Scientist: The target is a tail fiber protein, or possibly one domain of it, with this sequence: MQVGTADKLVSLVGLISIFGKRTFTANDYIRIPDVPGGFIVQFGTATTLASGDTIVTFPIPFPNKVLGIHPSQNNSYTNGAWAAYASKSLSSFALSGWTNATTRIAISVDYFAVGY

The binder is an 89-residue minibinder that starts as: SEKDELKRQAENFLNILQRKLKEKKKKKANGEPVDDNIIELLEIAIQIVRLILKILDAMPDDDSPETKEIIEALSGILKALIIIYQVFV

Structure prediction before any mutation:
């Protein structure tokens, strides 16, 4: 099936071939449709540091643009914490974890990023 | 049917996307600050939902396992787009 102009009925094999349905690892991506120019969703995990940023490399570089990044803490820190990002590029971003405006904390973070 | 319900959900979400895109474009034309990344995200989501609707319209009305698997995949994509919309828009 071709994106955007196809009126074709697709078989399951054809649908899988353009949507990239497959076994995923913990840090992975999907492209929708799975052709050049498709919309890319990438996801993974990383751990932040008590000092300095963690550089998170996307499973694949975005070919054109990063539209958004959503980091979320994945921890049981009882005093509260949040994840933040900066310095995004087509291939990576800087991840940090915070317990207040000036204090970094090492926490586990899940993220996803979208783009093309 | 599952197909008819997915079509209804996709049409409803398409309407939401189109209204939000029109709202954002109008604000940008009026000189208000608007994130161009959100406009691009909305445009992409609209094209994917339109693709879902075209596939649903082309599918035979049968209960074959192959048809059910396609419907499930399309439903998963629609749900993912809704979550992405809620997060970024």
């Amino acid at each position: 099936m071709q994106v955007g102009t196809a009126d074709k009925l697709v078989s399951l094999v054809g649908l899988i071939s353009i949507f990239g349905k497959r076994t995923f690892t913990a840090n992975d991506y999907i492209r929708i449709p799975d052709v050049p120019g498709g919309f890319i969703v990438q996801f993974g995990t990383a751990t932040t540091l008590a000092s300095g940023d963690t550089i998170v490399t996307f499973p694949i570089p975005f070919p054109n643009k990063v539209l958004g990044i959503h980091p979320s803490q994945n921890n049981s820190y009882t005093n509260g914490a949040w994840a933040a990002y900066a310095s995004k590029s087509l291939s990576s971003f800087a991840l940090s974890g915070w317990t207040n405006a000036t204090t970094r904390i090492a926490i586990s973070v899940d993220y996803f990023a979208v783009g093309y | 049917s599952e197909k008819d319900e997915l079509k209804r959900q996709a049409e409803n979400f398409l309407n939401i996307l189109q209204r939000k895109l029109k709202e954002k474009k109008k604000k940008k034309a009026n000189g208000e600050p608007v994130d161009d990344n959100i406009i691009e995200l909305l445009e992409i989501a609209i094209q994917i939902v339109r693709l879902i609707l075209k596939i649903l319209d082309a599918m035979p009305d049968d209960d074959s396992p192959e048809t059910k698997e396609i419907i499930e995949a399309l439903s998963g994509i629609l749900k993912a787009l809704i979550i992405i919309y809620q997060v970024f828009v």

What is the site like?

Colleague: It is largely nonpolar. The target's strands present I32, F39, L67, F112 and V114 alongside K65, H70 and Y116, with F19 in a loop and L12 in a helix. The binder faces them with its second and third helices. Every structure and effect on binding here is computed, with a model scoring the interface, and none is measured.

Scientist: The first mutant combines I44V in helix 2, A58L in a loop and F88Y in helix 3. How does it do?

Colleague: It ranks far lower than the start, with no reliable pose. In the parent, I44 rests on target F39 and Y116, A58 grazes target K8, and F88 lies against target G68, I69, H70, F112 and V114. Valine may leave a gap, or tyrosine may bury a hydroxyl, but the effects can't be separated.

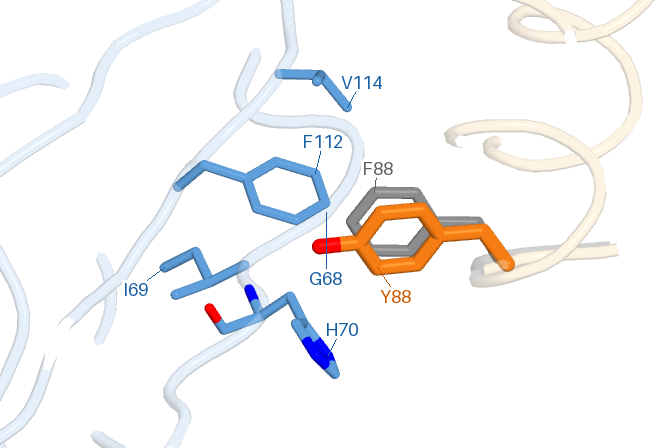
F88Y is laid onto the parent's pose by target G68, I69, H70, F112 and V114, with the old side chain gray, the new one orange and target residues blue. In every panel, a dashed line is a polar contact in that particular model; only those that persist from model to model count as bonds in the text.

Scientist: What about I84K, in helix 3?

Colleague: It is predicted to impair binding severely, and the model finds no convincing pose. I84 sits against target F39 and V114, so lysine probably puts a charge where shedding its water is costly.

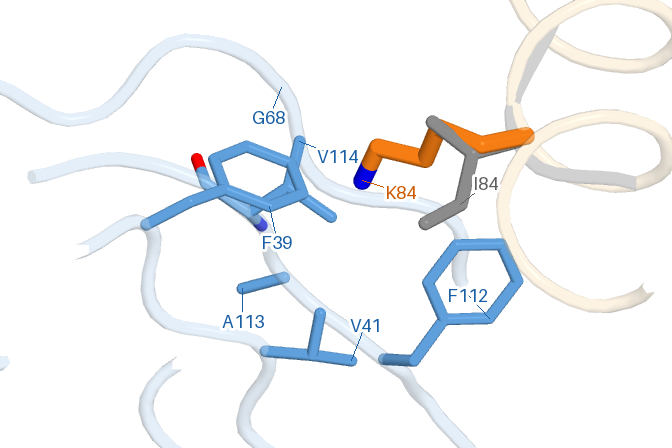
I84K is overlaid on the parent's pose near target F39, V41, F112 and V114.

Scientist: And A80I, a turn earlier on that helix?

Colleague: That is expected to enhance affinity. The alanine has no consistent contact, while isoleucine just reaches target I30 and V41, perhaps filling spare nonpolar space. This mutant becomes the parent.

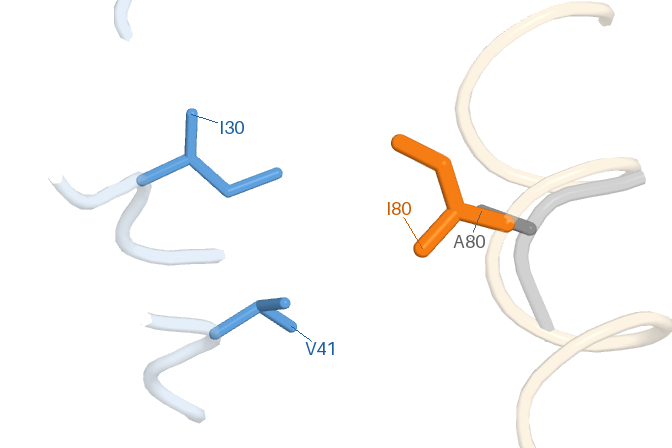
A80I is shown with target I30 and V41.

Scientist: How does F88H compare with that parent?

Colleague: Computed binding goes down sharply, and no dependable pose remains. Histidine keeps a ring but is smaller and more polar, which seems a poor match for the pocket by target F112 and V114.

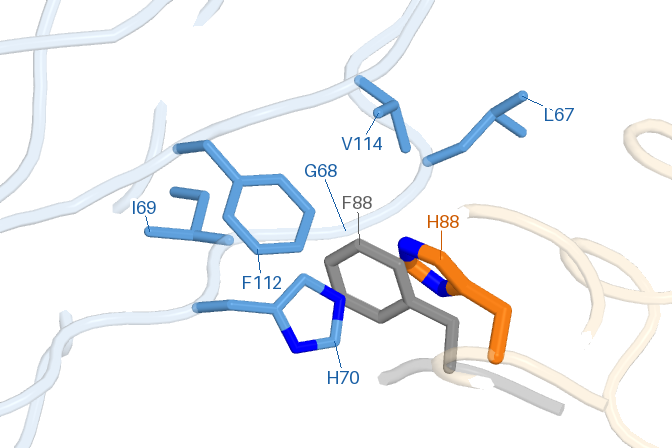
F88H is shown among target G68, I69, H70, F112 and V114.

Scientist: What happens next door, with V87T?

Colleague: It ranks about level, so the parent stays. Threonine has nearly valine's shape and meets the same target residues, H70 and F112. Its hydroxyl is apparently tolerated.

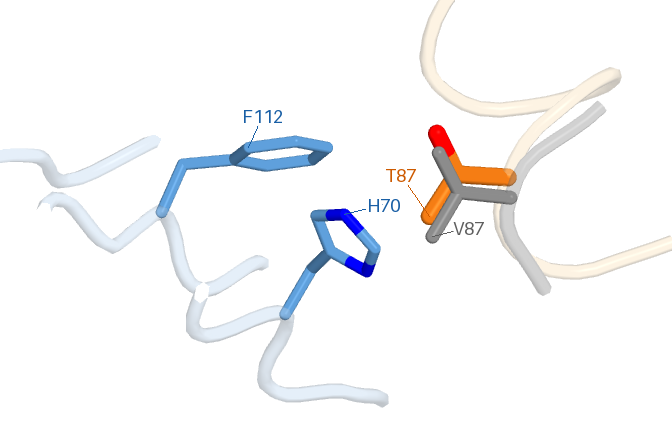
V87T is shown beside target H70 and F112.

Scientist: Does E72K, a charge reversal in helix 3, change anything?

Colleague: Computed binding hardly moves, and it isn't kept. Neither side chain makes lasting contact with the target, which probably explains the indifference.

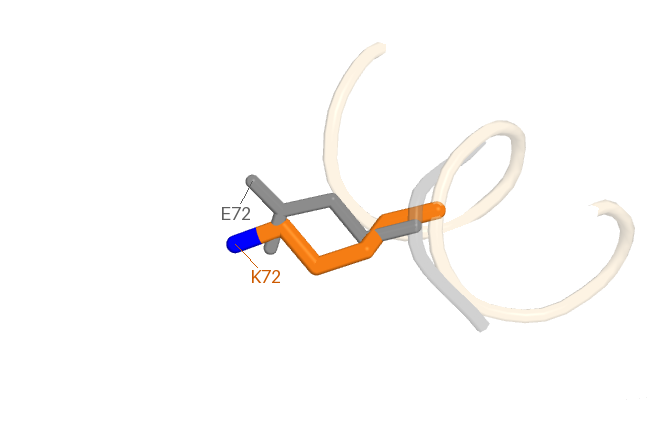
E72K is shown with no target residue close enough to draw.

Scientist: What about L51K, in helix 2?

Colleague: It is inferior by the score. Leucine leans on target F19, whereas lysine lies against target D34 and hydrogen-bonds to its backbone. The pose shifts, bringing binder A73, L74 and L81 onto target F19, L15 and F39, respectively. The new contacts apparently don't make up for the original fit.

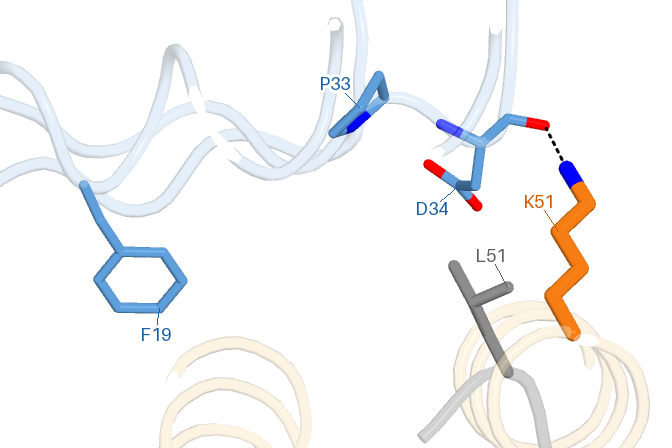
L51K is shown with target F19, P33 and D34.

Scientist: Suppose L41Y, in helix 2, comes together with I44V and F88Y?

Colleague: That is expected to reduce affinity greatly, and the pose becomes unreliable. Binder L41 normally nestles against target F39 and L67, where tyrosine may be too bulky. But this mutant shares I44V and F88Y with the first, so those could suffice.

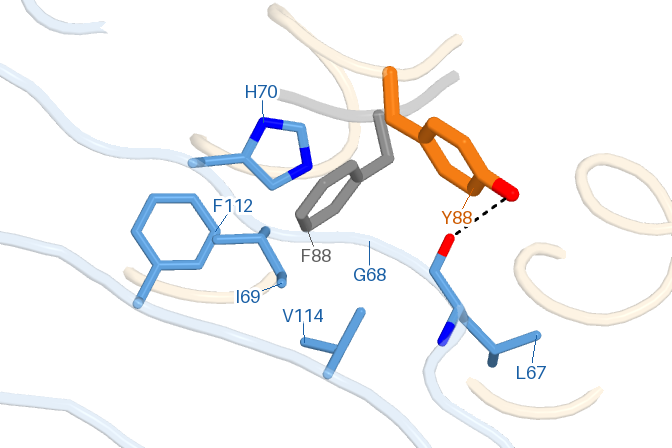
F88Y is shown with target L67, G68, I69, H70, F112 and V114.

Scientist: And I44L with L51V and the loop substitution P60D?

Colleague: The mutant ranks far lower, though it keeps a pose. L44 still meets target F39 and Y116, and binder L81 gains target F39. However, the shorter V51 loses target F19, and D60 loses proline's light touch on target L12. Lost nonpolar contact may contribute, but no substitution is isolated.

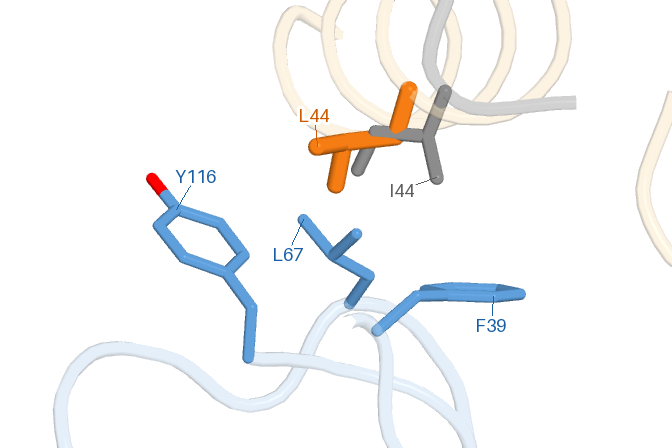
I44L is shown near target F39, L67 and Y116.

Scientist: How about E40R in helix 2, with A73E and V87L in helix 3?

Colleague: Computed binding drops steeply, with no trustworthy pose. The parent's E40 forms a salt bridge with target K65, hydrogen-bonds to target Y116 and lies against target L67. Arginine would set like charges together, making it a suspect. Still, E73 adds a charge where alanine had no regular contact, and L87 might crowd target H70 and F112.

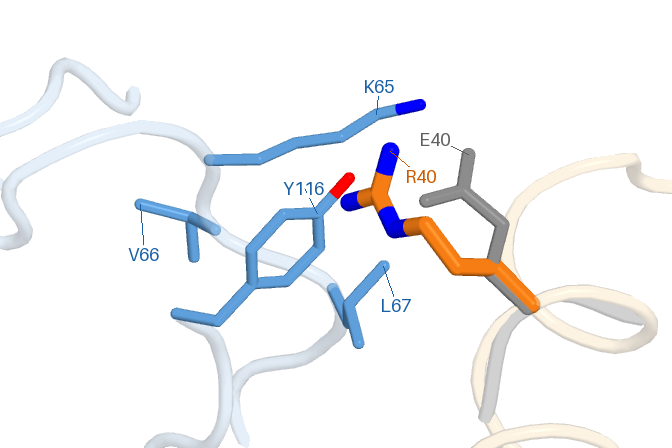
E40R is laid onto the parent's pose near target K65, L67 and Y116.

Scientist: What do N37Y and I48W in helix 2 do, together with E66M in helix 3?

Colleague: They are predicted to impair binding badly, leaving the pose unresolved. In the parent, N37 hydrogen-bonds to target K65 and touches target L67, I48 fits against target I32 and F39, and E66 has no stable contact. Either large aromatic could overfill its place.

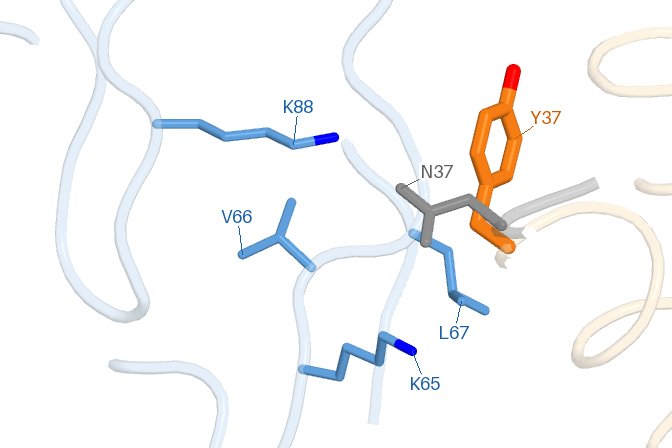
N37Y is shown near target K65, V66, L67 and K88.

Scientist: And trimming helix 3 with I77V?

Colleague: Predicted affinity is essentially unchanged, and the parent stays. Valine still reaches target F19 and I32, so the extra carbon seems dispensable.

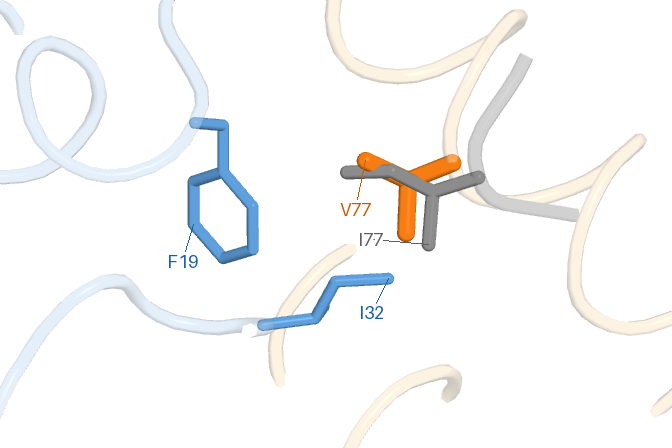
I77V is shown against target F19 and I32.

Scientist: What does E40K do alone?

Colleague: It is far inferior by the score, with no credible pose. Lysine can't replace the salt bridge to target K65 and would likely repel that residue. This strengthens the suspicion about E40R.

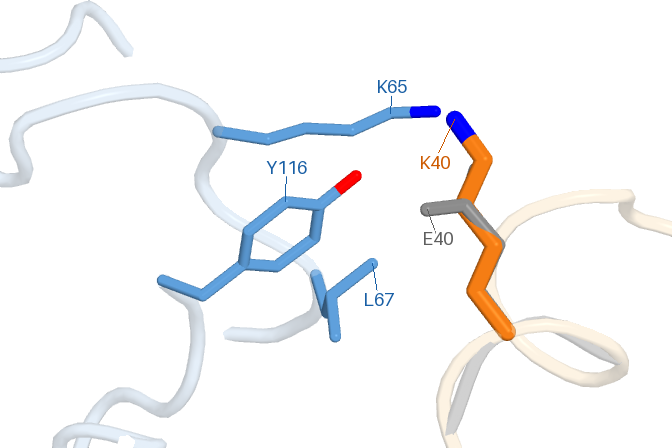
E40K is overlaid on the parent's pose beside target K65, L67 and Y116.

Scientist: How do A73E, G76A and V87T fare together, all in helix 3?

Colleague: They are predicted to improve binding, and all three carry forward. E73 now brushes target I16, A76 makes no consistent contact, just as glycine made none, and T87 keeps target H70 and F112. Alanine may steady the helix. V87T alone was neutral, which points toward the other two without singling either out.

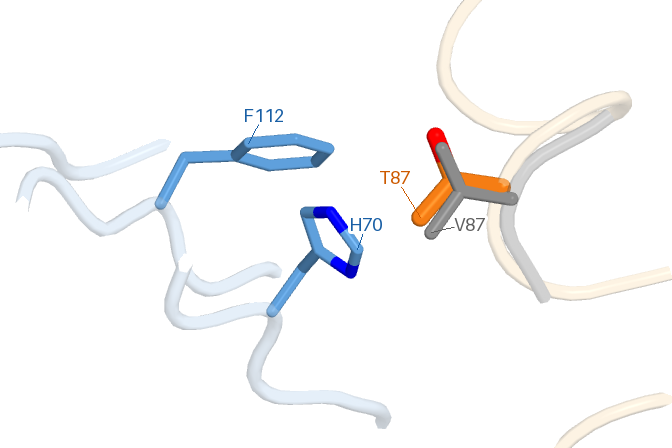
V87T is shown with target H70 and F112.

Scientist: From that parent, what about F88I?

Colleague: Computed binding goes down a long way. Isoleucine keeps target F112 and V114 but loses G68, I69 and H70. Being nonpolar is apparently not enough, and the pocket seems to suit phenylalanine's broad, flat ring.

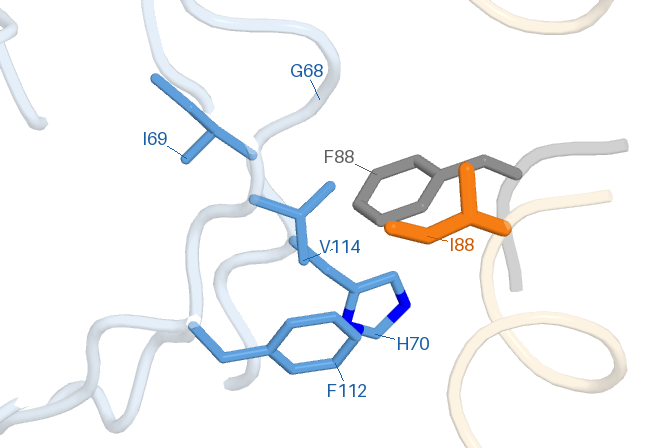
F88I is shown among target G68, I69, H70, F112 and V114.

Scientist: And I44L by itself?

Colleague: It ranks lower. Leucine retains target F39 and Y116, and binder L81 again picks up target F39, so the contacts don't explain the drop. Isoleucine's branching may simply fit better.

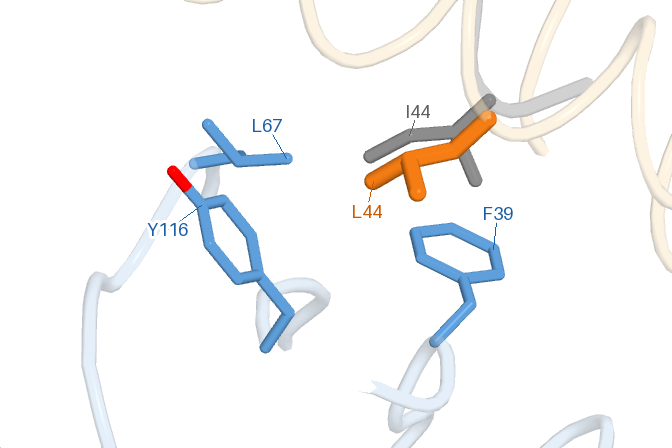
I44L is shown beside target F39, L67 and Y116.

Scientist: What about one substitution in each helix: K25R, N37D and L74Q?

Colleague: The score is much the same, so none is kept. D37 turns the hydrogen bond with target K65 into a salt bridge and still touches target L67. Positions 25 and 74 have no steady partner before or after. The added salt bridge brings no evident gain in this combination.

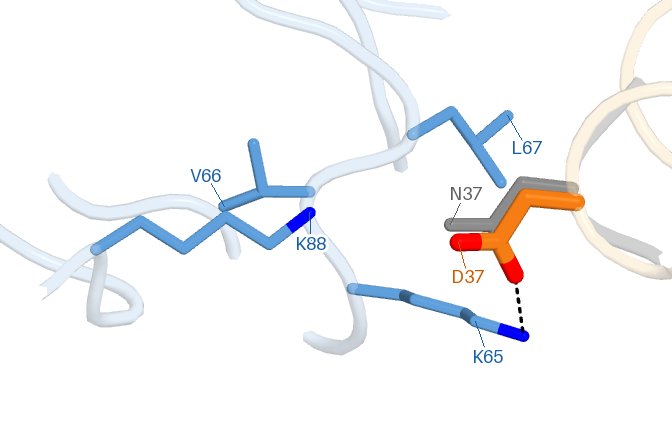
N37D is shown near target K65, V66, L67 and K88.

Scientist: And M59P, in the loop between helices 2 and 3?

Colleague: It is superior by the score and becomes the parent. Proline gives up methionine's contact with target L12, while binder E73 settles against target F19. A stiffer loop might position the helices better, though that is an inference.

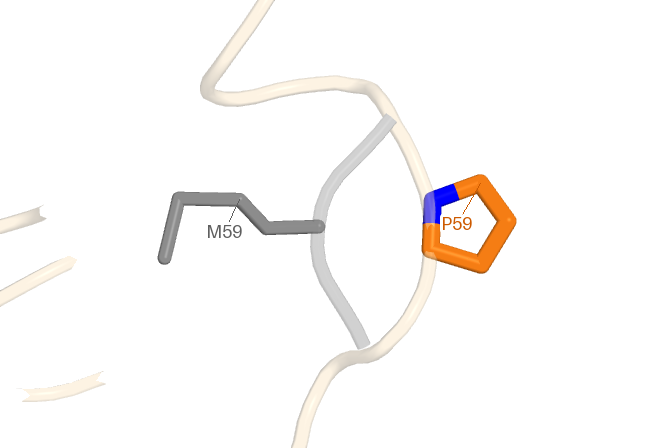
M59P is shown with the old binder laid onto the new pose and no target residue close enough to draw.

Scientist: What follows from I48K, L51M and P59F?

Colleague: Together they are expected to reduce affinity. Isoleucine's packing on target I32 and F39 gives way to glancing lysine contacts with those residues and P33. M51 reaches target F19, which L51 no longer holds in this parent, and F59 reaches target L12. The charge at 48 or the loss of proline could outweigh those gains.

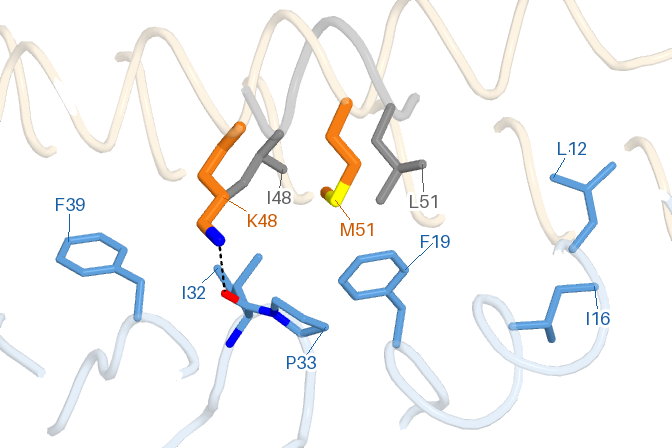
I48K and L51M are shown with target L12, I16, F19, I32, P33 and F39.

Scientist: Which design is best overall?

Colleague: The one carrying M59P, A73E, G76A, A80I and V87T. It ranks far higher than the start, and its interface is confidently predicted. Its sequence is: SEKDELKRQAENFLNILQRKLKEKKKKKANGEPVDDNIIELLEIAIQIVRLILKILDAPPDDDSPETKEIIEELSAILKILIIIYQTFV

In this model, binder E73 hydrogen-bonds to the backbone of target I18, F19 and G20. Binder E73, A76 and I80 gather around target F19, and binder I55 meets target L12.

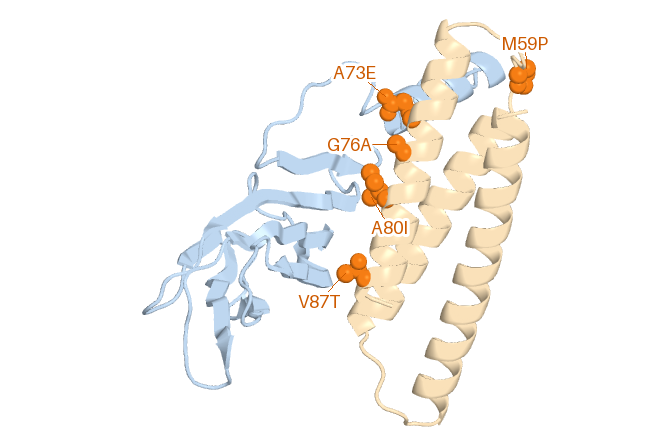
The final complex has the target in pale blue, the binder in pale orange and side chains that differ from the start as orange spheres.

Scientist: So what does this target want from a binder?

Colleague: The predictions favor a closely fitted nonpolar core: phenylalanine at binder position 88 by target H70, F112 and V114, and isoleucine at 44 and 84 against target F39, with L41 and I48 alongside. They favor isoleucine over alanine at 80, and accept valine at 77 and threonine at 87.

Around that core, they favor glutamate at 40 facing target K65 and Y116, with asparagine or aspartate at 37. Proline suits 59, and E73 and A76 do well in combination near the target's F19 loop. They disfavor lysine at 40, 51 and 84, and possibly 48, as well as histidine or isoleucine at 88 and leucine at 44. Extra contacts alone don't ensure better predicted binding.